# A minibinder against a Fistulifera solaris globin domain

The target, a globin family profile domain-containing protein from Fistulifera solaris: MSLPLPAKSLYDRLGGVEAVRAVVDEFYKRLVVDQKLAIFFADANVGKLKIHQLQFLKVAFTEIPKDMDIVGIMIAKHEALFRDKGLNADHFDIVASHLVGACKHLGVSDEMVQEAAAIVVPLRVAFEQGAALHGGNSKEGA

The starting binder, 88 residues long: QLFLSEESQEKIKEEAKKVMEEVKKEKDKKEIDKLVDKFFDFVKEIIEKEKDEDVEESEEEKIFEVFRQLGNKDDWYLKILYIFRSDQ

The two are predicted to dock like this:
Amino acid sequence: MSLPLPAKSLYDRLGGVEAVRAVVDEFYKRLVVDQKLAIFFADANVGKLKIHQLQFLKVAFTEIPKDMDIVGIMIAKHEALFRDKGLNADHFDIVASHLVGACKHLGVSDEMVQEAAAIVVPLRVAFEQGAALHGGNSKEGA
Amino acid sequence: QLFLSEESQEKIKEEAKKVMEEVKKEKDKKEIDKLVDKFFDFVKEIIEKEKDEDVEESEEEKIFEVFRQLGNKDDWYLKILYIFRSDQ
Repeated sequence: MSLPLPAKSLYDRLGGVEAVRAVVDEFYKRLVVDQKLAIFFADANVGKLKIHQLQFLKVAFTEIPKDMDIVGIMIAKHEALFRDKGLNADHFDIVASHLVGACKHLGVSDEMVQEAAAIVVPLRVAFEQGAALHGGNSKEGA
Repeated sequence: QLFLSEESQEKIKEEAKKVMEEVKKEKDKKEIDKLVDKFFDFVKEIIEKEKDEDVEESEEEKIFEVFRQLGNKDDWYLKILYIFRSDQ
């Protein structure tokens, strides 16, 4: 890797922290009114969730190192939701659609929306594996 | 444009490795949060001592730039610690 061109991350091309904060704000505006997601926010501090989401998207939209176990990180961060609240891949699809919608609402170009989706859609497997690993509904037996 | 001396950068990388080793051994979420918070307090102290360009960016953006620039390649531990930063 002797001389790569300066890579402009999606984060930089969106407009940096101000743009990503705006996306997070619109994203959570959509999430908290979605009835299918209500259980995940019942005891939540939404302000803290937005801060963590901003932190995550800043990293995701800059560069996720290829050796980083992002799937394992996502499973670990949501373990209690998988176990106690039944989080699964259907909920990921709803959340991802809201992220796409938030970006479009703010005027993000179709090309950059597709880039954002390409970064986050592969994380769906974390919700499949997390639900299989920790899911508490019919599998817990207790 | 990284505003930290090379010595400060190395201190942060070494501390991140130590913290990550402790986090890997810990299963209690509250104890993990304490380890991560303590690491960020360490980073904040280093940033505060390096006063050259602090007027132009908030403390949070300075922290992100440190992790963005130092957390590439083999030092990805910094990006994990940033994602797990507490207040949960």

The binder meets the target mainly through helices 3 and 4. Helix 3 sets F64 against target Y11, K58 and T62, flanked by salt bridges from E61 to target K58 and from R68 to target D12. Helix 4 lies along a more hydrophobic surface, formed by target F56, V59 and I73 and the loop carrying P65 and M68.

All structures and outcomes here are a computational view of the interface, not laboratory measurements. Each step makes its substitutions in the current lead, the best design so far, and is judged against it.

## Helix 4 and its surroundings

Step 1 changes D to G at position 54, in a loop, and K to Y at position 79, on helix 4. The variant is predicted to associate more readily than the starting binder. K79 lay against target V59, P65 and M68 and hydrogen-bonded to the E63 backbone; the tyrosine keeps V59 and bonds to Q55. The binder also shifts, bringing its W76 onto target V59 and T62 and its Y77 onto target M68. Position 54 makes no lasting contact, so the tyrosine is the tempting explanation, but the effects cannot be separated. Both substitutions are carried forward.

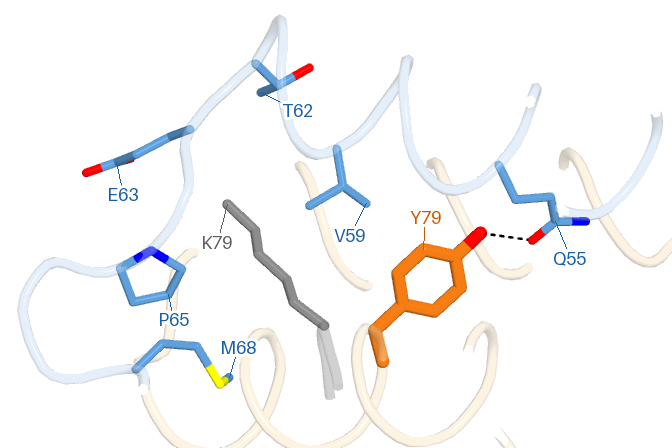
K to Y at binder position 79, with the old side chain gray, the new one orange, and target Q55, V59, E63, P65 and M68 blue. Dashes in these pictures mark polar contacts in a single prediction; a bond that most other predictions lack is treated as absent in the text.

Step 2, F to Q at position 84, has essentially no effect on predicted binding. At the end of helix 4, the phenylalanine sits among target F56, I70, I73, M74 and K77. Glutamine keeps I73 and hydrogen-bonds to K77, which may compensate for the lost packing. The current lead keeps F84.

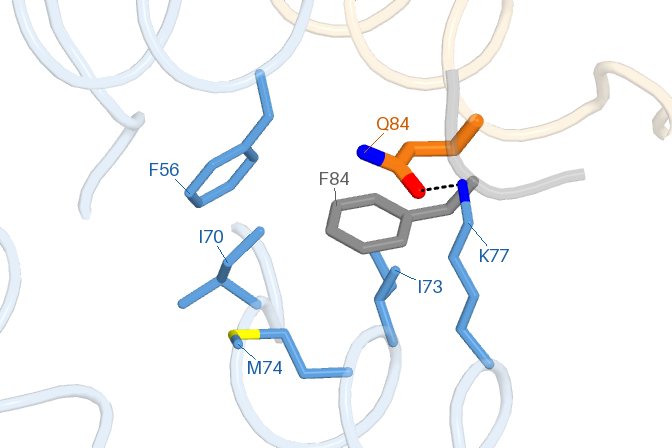
F to Q at position 84, beside target F56, I70, I73, M74 and K77.

Step 3 pairs E to Y at position 61 with Y to H at position 79, leaving the modelled hold far looser. E61 had touched target V17 and paired with K58, while Y79 engaged target Q55 and V59. The variant cannot be placed reliably, so its contacts are unknown. Disturbing both helices at once may be the trouble, and neither substitution is kept.

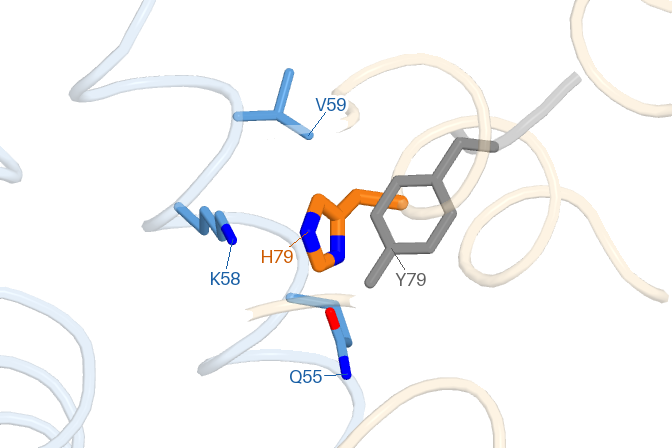
Y to H at position 79, near target Q55, K58 and V59.

If the binder takes I to Y at position 80, as in step 4, the complex is expected to be less stable. This helix 4 isoleucine rests on target V59, P65 and M68. Tyrosine keeps those, reaches I64 and I70, and bonds to the E63 backbone, but binder W76 loses target P65. I suspect the larger ring gains its contacts at the expense of the surrounding fit. I80 stays.

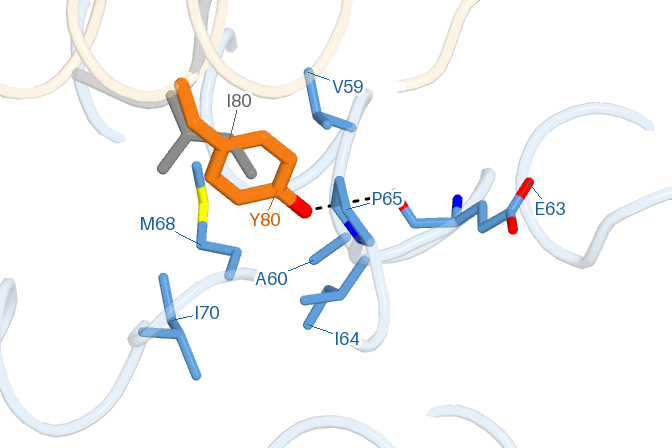
I to Y at position 80, among target V59, E63, I64, P65, M68 and I70.

Step 5 combines K to I at position 73 with R to K at position 85, and the variant is predicted to associate less readily. On helix 4, K73 gives up a salt bridge with target D67 for a nonpolar contact with P65. In the following loop, position 85 goes from grazing target K77 to making a backbone hydrogen bond with it. The lost charge pair is a plausible cause, though not isolated here, and both substitutions are dropped.

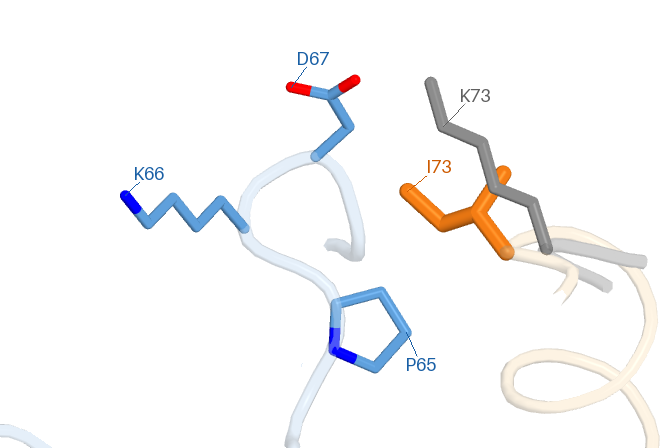
K to I at position 73, next to target P65, K66 and D67.

In step 6, K to E at position 49 together with Y to G at position 79 weakens predicted binding. Position 49, on helix 2, has no persistent contact in either form. Glycine at 79 abandons target Q55 and V59, and helix 3 readjusts, with F64 trading target K58 for Q55. Glycine also tends to destabilize helices, although the charge reversal could contribute too. The current lead is unchanged.

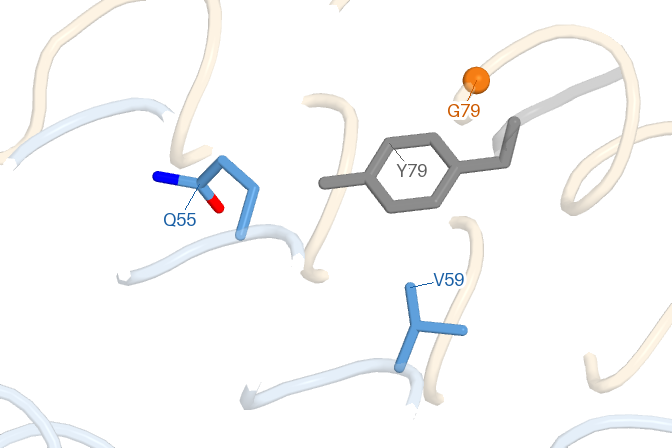
Y to G at position 79, facing target Q55 and V59.

Step 7, F to Y at position 84, loosens the computed hold and is set aside. The ring still meets target F56, I73 and K77 but loses I70 and M74. Since glutamine is tolerated, polarity alone is an unlikely explanation. More probably, a hydroxyl on the tip of a rigid ring fits poorly where a flexible amide can adjust.

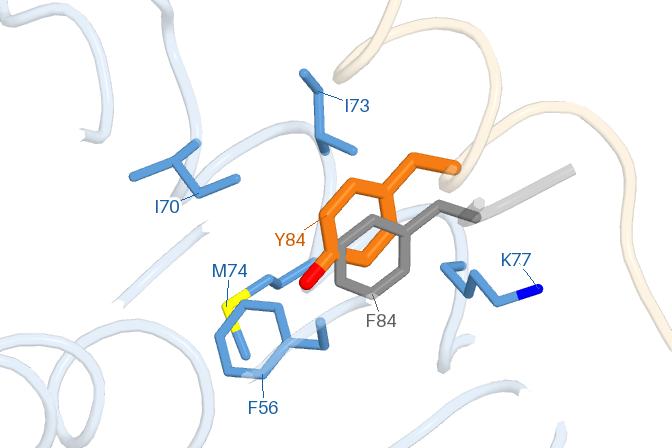
F to Y at position 84, with target F56, I70, I73, M74 and K77.

## Helix 3 and the charged positions around the interface

With R to V at position 68, step 8 gives a complex expected to be far less stable. The helix 3 arginine forms a salt bridge with target D12 and leans on T62. Valine has neither the charge nor the reach, and no dependable binding mode emerges. That suggests R68 helps locate the helix, and it is retained.

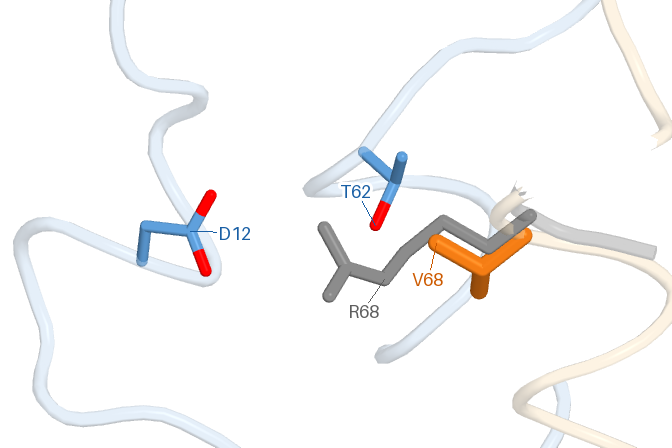
R to V at position 68, with the variant overlaid on the earlier design's pose near target D12 and T62.

Step 9 changes K to L at position 62, also on helix 3, and this variant is predicted to associate more readily. Neither side chain makes steady contact with the target, but binder Y77 gains packing against target P65 and D67. The effect looks indirect, perhaps through how the binder's helices settle together; the contacts do not establish a cause. L62 joins the current lead.

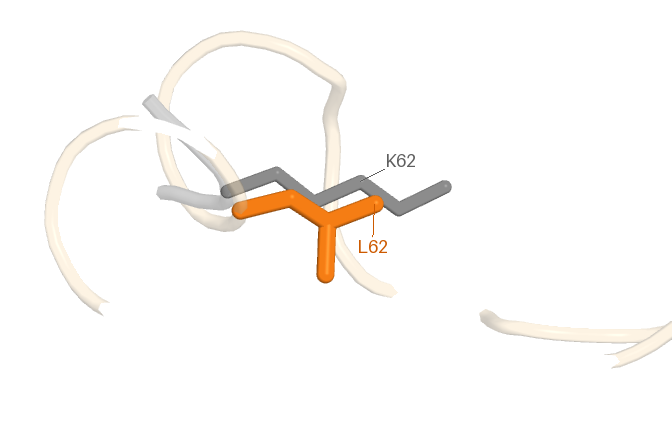
K to L at position 62, with no target residue close enough to draw.

Step 10, K to V at position 73, weakens modelled binding. The lysine pairs with target D67, which valine only brushes. This time the substitution stands alone, and it agrees with step 5: an acidic loop residue appears to prefer a positive partner to a branched hydrocarbon. K73 stays.

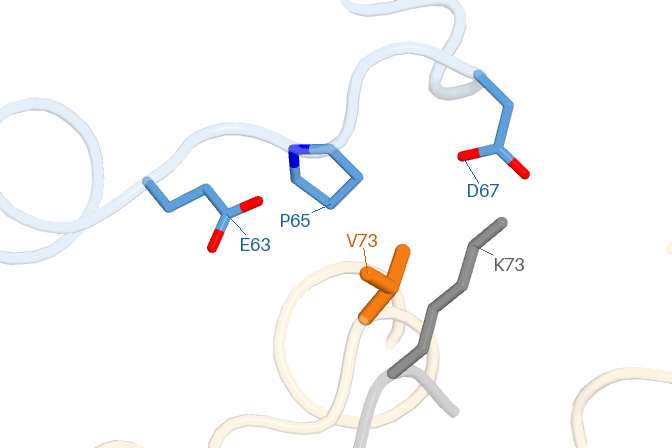
K to V at position 73, alongside target E63, P65 and D67.

Step 11 makes F to I at position 64 and I to N at position 83, leaving the predicted hold much looser. F64 had rested against target Y11 and K58, and I83, on helix 4, against target Q55 and V59. The variant has no trustworthy placement. Removing the ring and putting an amide on a largely nonpolar surface could each be costly, and the pair is discarded.

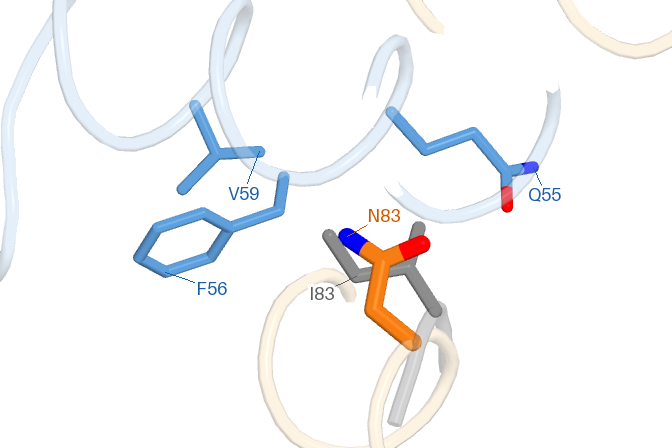
I to N at position 83, with the variant superposed on the earlier design's pose beside target Q55, F56 and V59.

Given D to E at position 52 in step 12, the complex is expected to be about as stable as before. This loop residue keeps its charge and has no regular target partner at either length, so there is little to change. The current lead keeps D52.

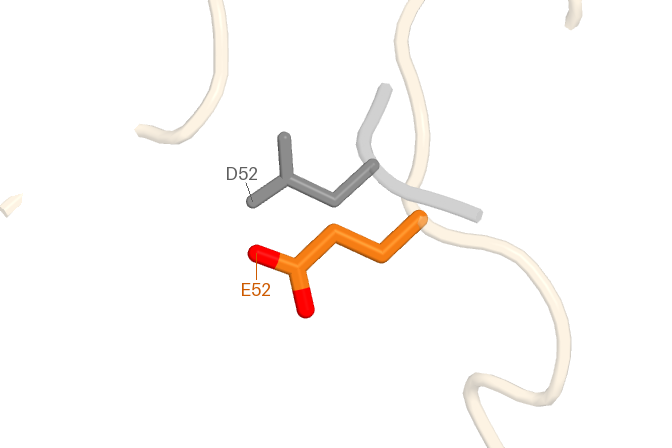
D to E at position 52, with no target residue near enough to show.

Step 13 combines E to R at position 61 with F to Q at position 64, and the variant is predicted to associate far less readily. In the current lead, E61 pairs with target R21 and F64 covers target Y11 and K58. The new contacts cannot be read, because the binder's position is uncertain. Charge repulsion and lost aromatic packing are both reasonable guesses. Neither substitution goes forward.

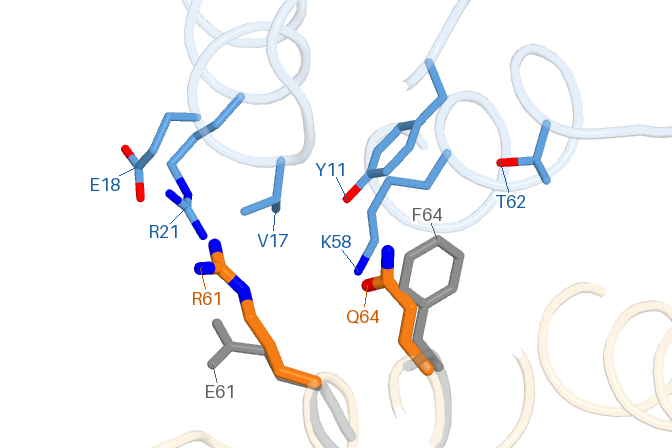
F to Q at position 64 and E to R at position 61, overlaid on the earlier design's pose near target Y11, V17, R21, K58 and T62.

## The binder's tail and the contacts around the target loop

Step 14, R to W at position 85, greatly weakens predicted binding. The arginine makes a backbone hydrogen bond with target K77, whereas tryptophan lies against target I73. Binder F84 picks up a backbone bond to K77, but farther away binder Y77 loses target D67. The bulky ring may nudge helix 4, though these modest changes hardly explain so large a loss. R85 remains.

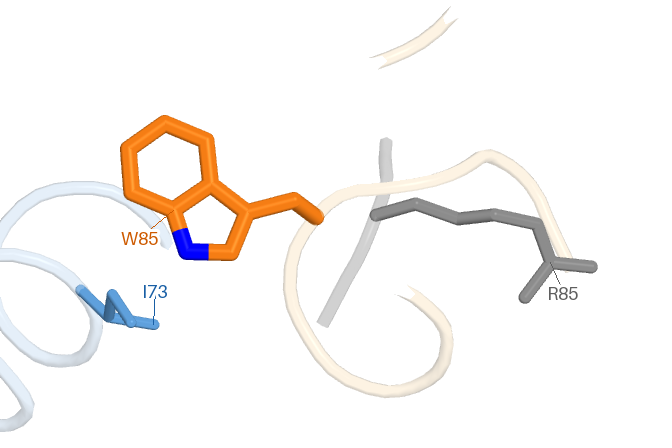
R to W at position 85, next to target I73.

Step 15 brings W to S at position 76 and I to L at position 83, and the computed hold is far looser. W76 spans target V59, T62 and P65 and bonds to the E63 backbone; serine retains only P65. Leucine at 83 keeps target Q55 and exchanges V59 for F56. Losing the broad indole seems the likelier cause, but neither substitution is tested alone, and both are dropped.

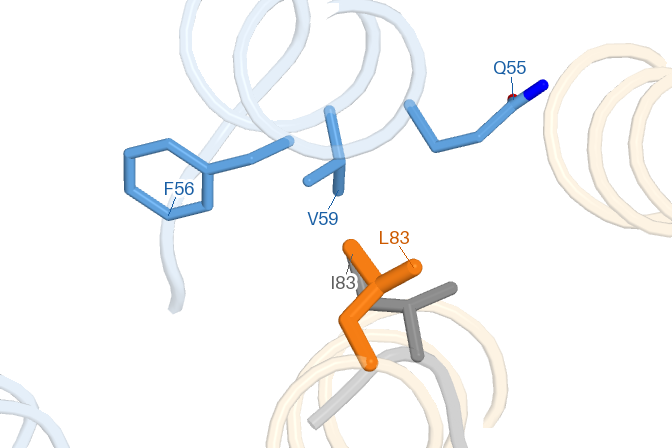
I to L at position 83, against target Q55, F56 and V59.

If the binder acquires Y to L at position 77, as in step 16, the complex is expected to be much less stable. This helix 4 tyrosine covers P65, D67 and M68 of the target loop, while leucine reaches only M68. Binder W76 also loses target T62 and its bond to E63, and binder D74 ends up near the like-charged target D67. The ring apparently helps seat this whole stretch, and it stays.

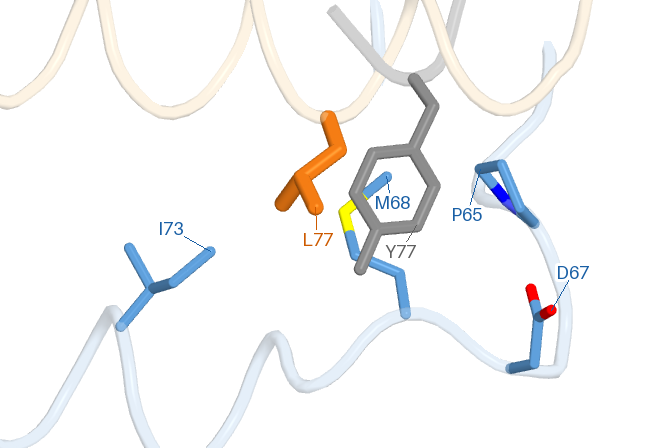
Y to L at position 77, by target P65, D67, M68 and I73.

## Helix 3 and the near end of helix 4

Step 17 changes R to Y at position 68, giving a variant predicted to associate far less readily. Tyrosine preserves the packing against target Y11 and T62 and hydrogen-bonds to S9 and D12, but the salt bridge with D12 is gone. Taken with the valine result, this suggests that neutral contacts cannot replace the charge pair. The current lead keeps R68.

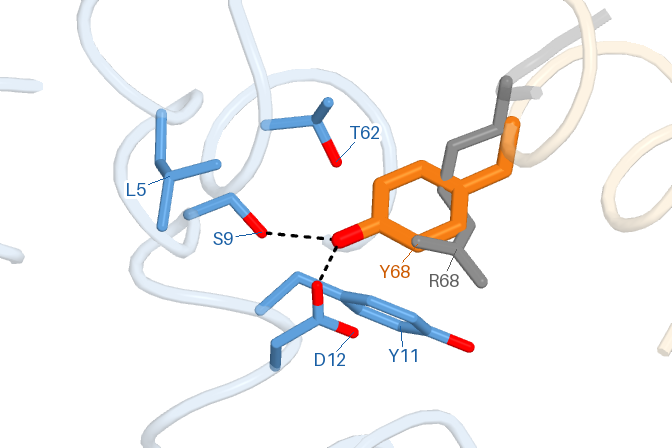
R to Y at position 68, among target L5, S9, Y11, D12 and T62.

Step 18, Q to D at position 88, makes no appreciable difference to predicted binding. Either terminal residue only skims target K48. An acid might be expected to pair with that lysine, but the chain end is perhaps too mobile to benefit. Q88 is retained.

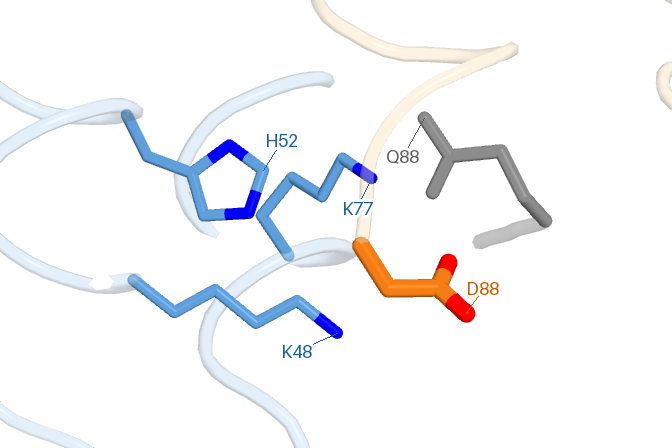
Q to D at position 88, with the old binder overlaid on the new pose near target K48, H52 and K77.

Step 19, D to L at position 75 on helix 4, leaves the modelled hold far tighter. Neither residue contacts the target consistently. Elsewhere, salt bridges form from binder K24 to target D67 and from binder E60 to target K58, and binder F64 reaches target V59, while W76, I80 and I83 each give up some contact. Leucine favors a helix more than aspartate does and may improve the binder's internal packing, though that is an inference. The substitution is kept.

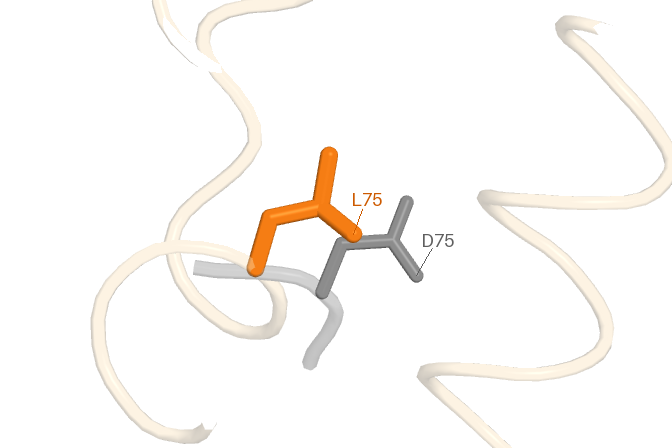
D to L at position 75, with no target residue within drawing range.

## The whole interface

The best design comes from step 19 and is predicted to bind far better than the start, with a confidently modelled interface. It carries D to G at position 54, K to L at position 62, D to L at position 75 and K to Y at position 79.

Its sequence: QLFLSEESQEKIKEEAKKVMEEVKKEKDKKEIDKLVDKFFDFVKEIIEKEKDEGVEESEEELIFEVFRQLGNKDLWYLYILYIFRSDQ

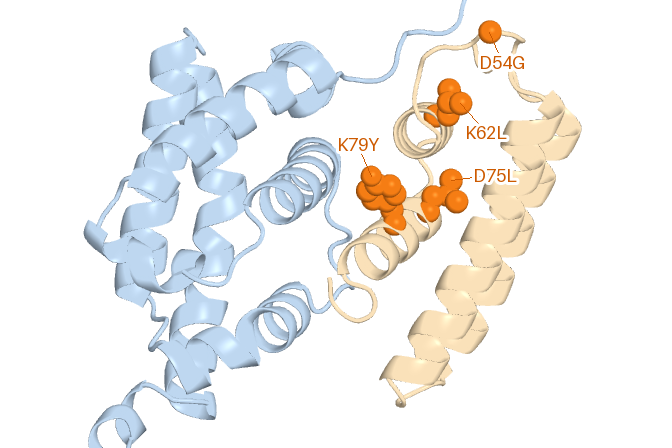
The whole final complex, with the target pale blue, the binder pale orange, and side chains that differ from the start as orange spheres.

The predictions favor an aromatic and aliphatic face on helix 4. Binder W76 and Y77 spread over the target loop around P65, Y79 and I80 meet target V59, and I83 and F84 cover target F56. Single substitutions support tyrosine over leucine at 77, isoleucine over tyrosine at 80, and phenylalanine or glutamine over tyrosine at 84. The case for W76, Y79 and I83, and for F64 on helix 3, rests on paired substitutions and is less certain.

Around that face, the predictions favor complementary charges, above all binder R68 opposite target D12. Lysine is preferred at 73, near target D67, although K24 supplies that salt bridge in the final model. The binder's acidic E60 and E61 pair with target K58 and R21. Leucines at 62 and 75 improve predicted binding with no steady target contact, so the positions supporting the interface deserve attention too.

What the predictions advise against is replacing those positive side chains at 68 and 73 with neutral ones, trimming the rings that cover the target loop, or adding aromatic bulk at 80 or 85, even when the larger side chain touches more of the target.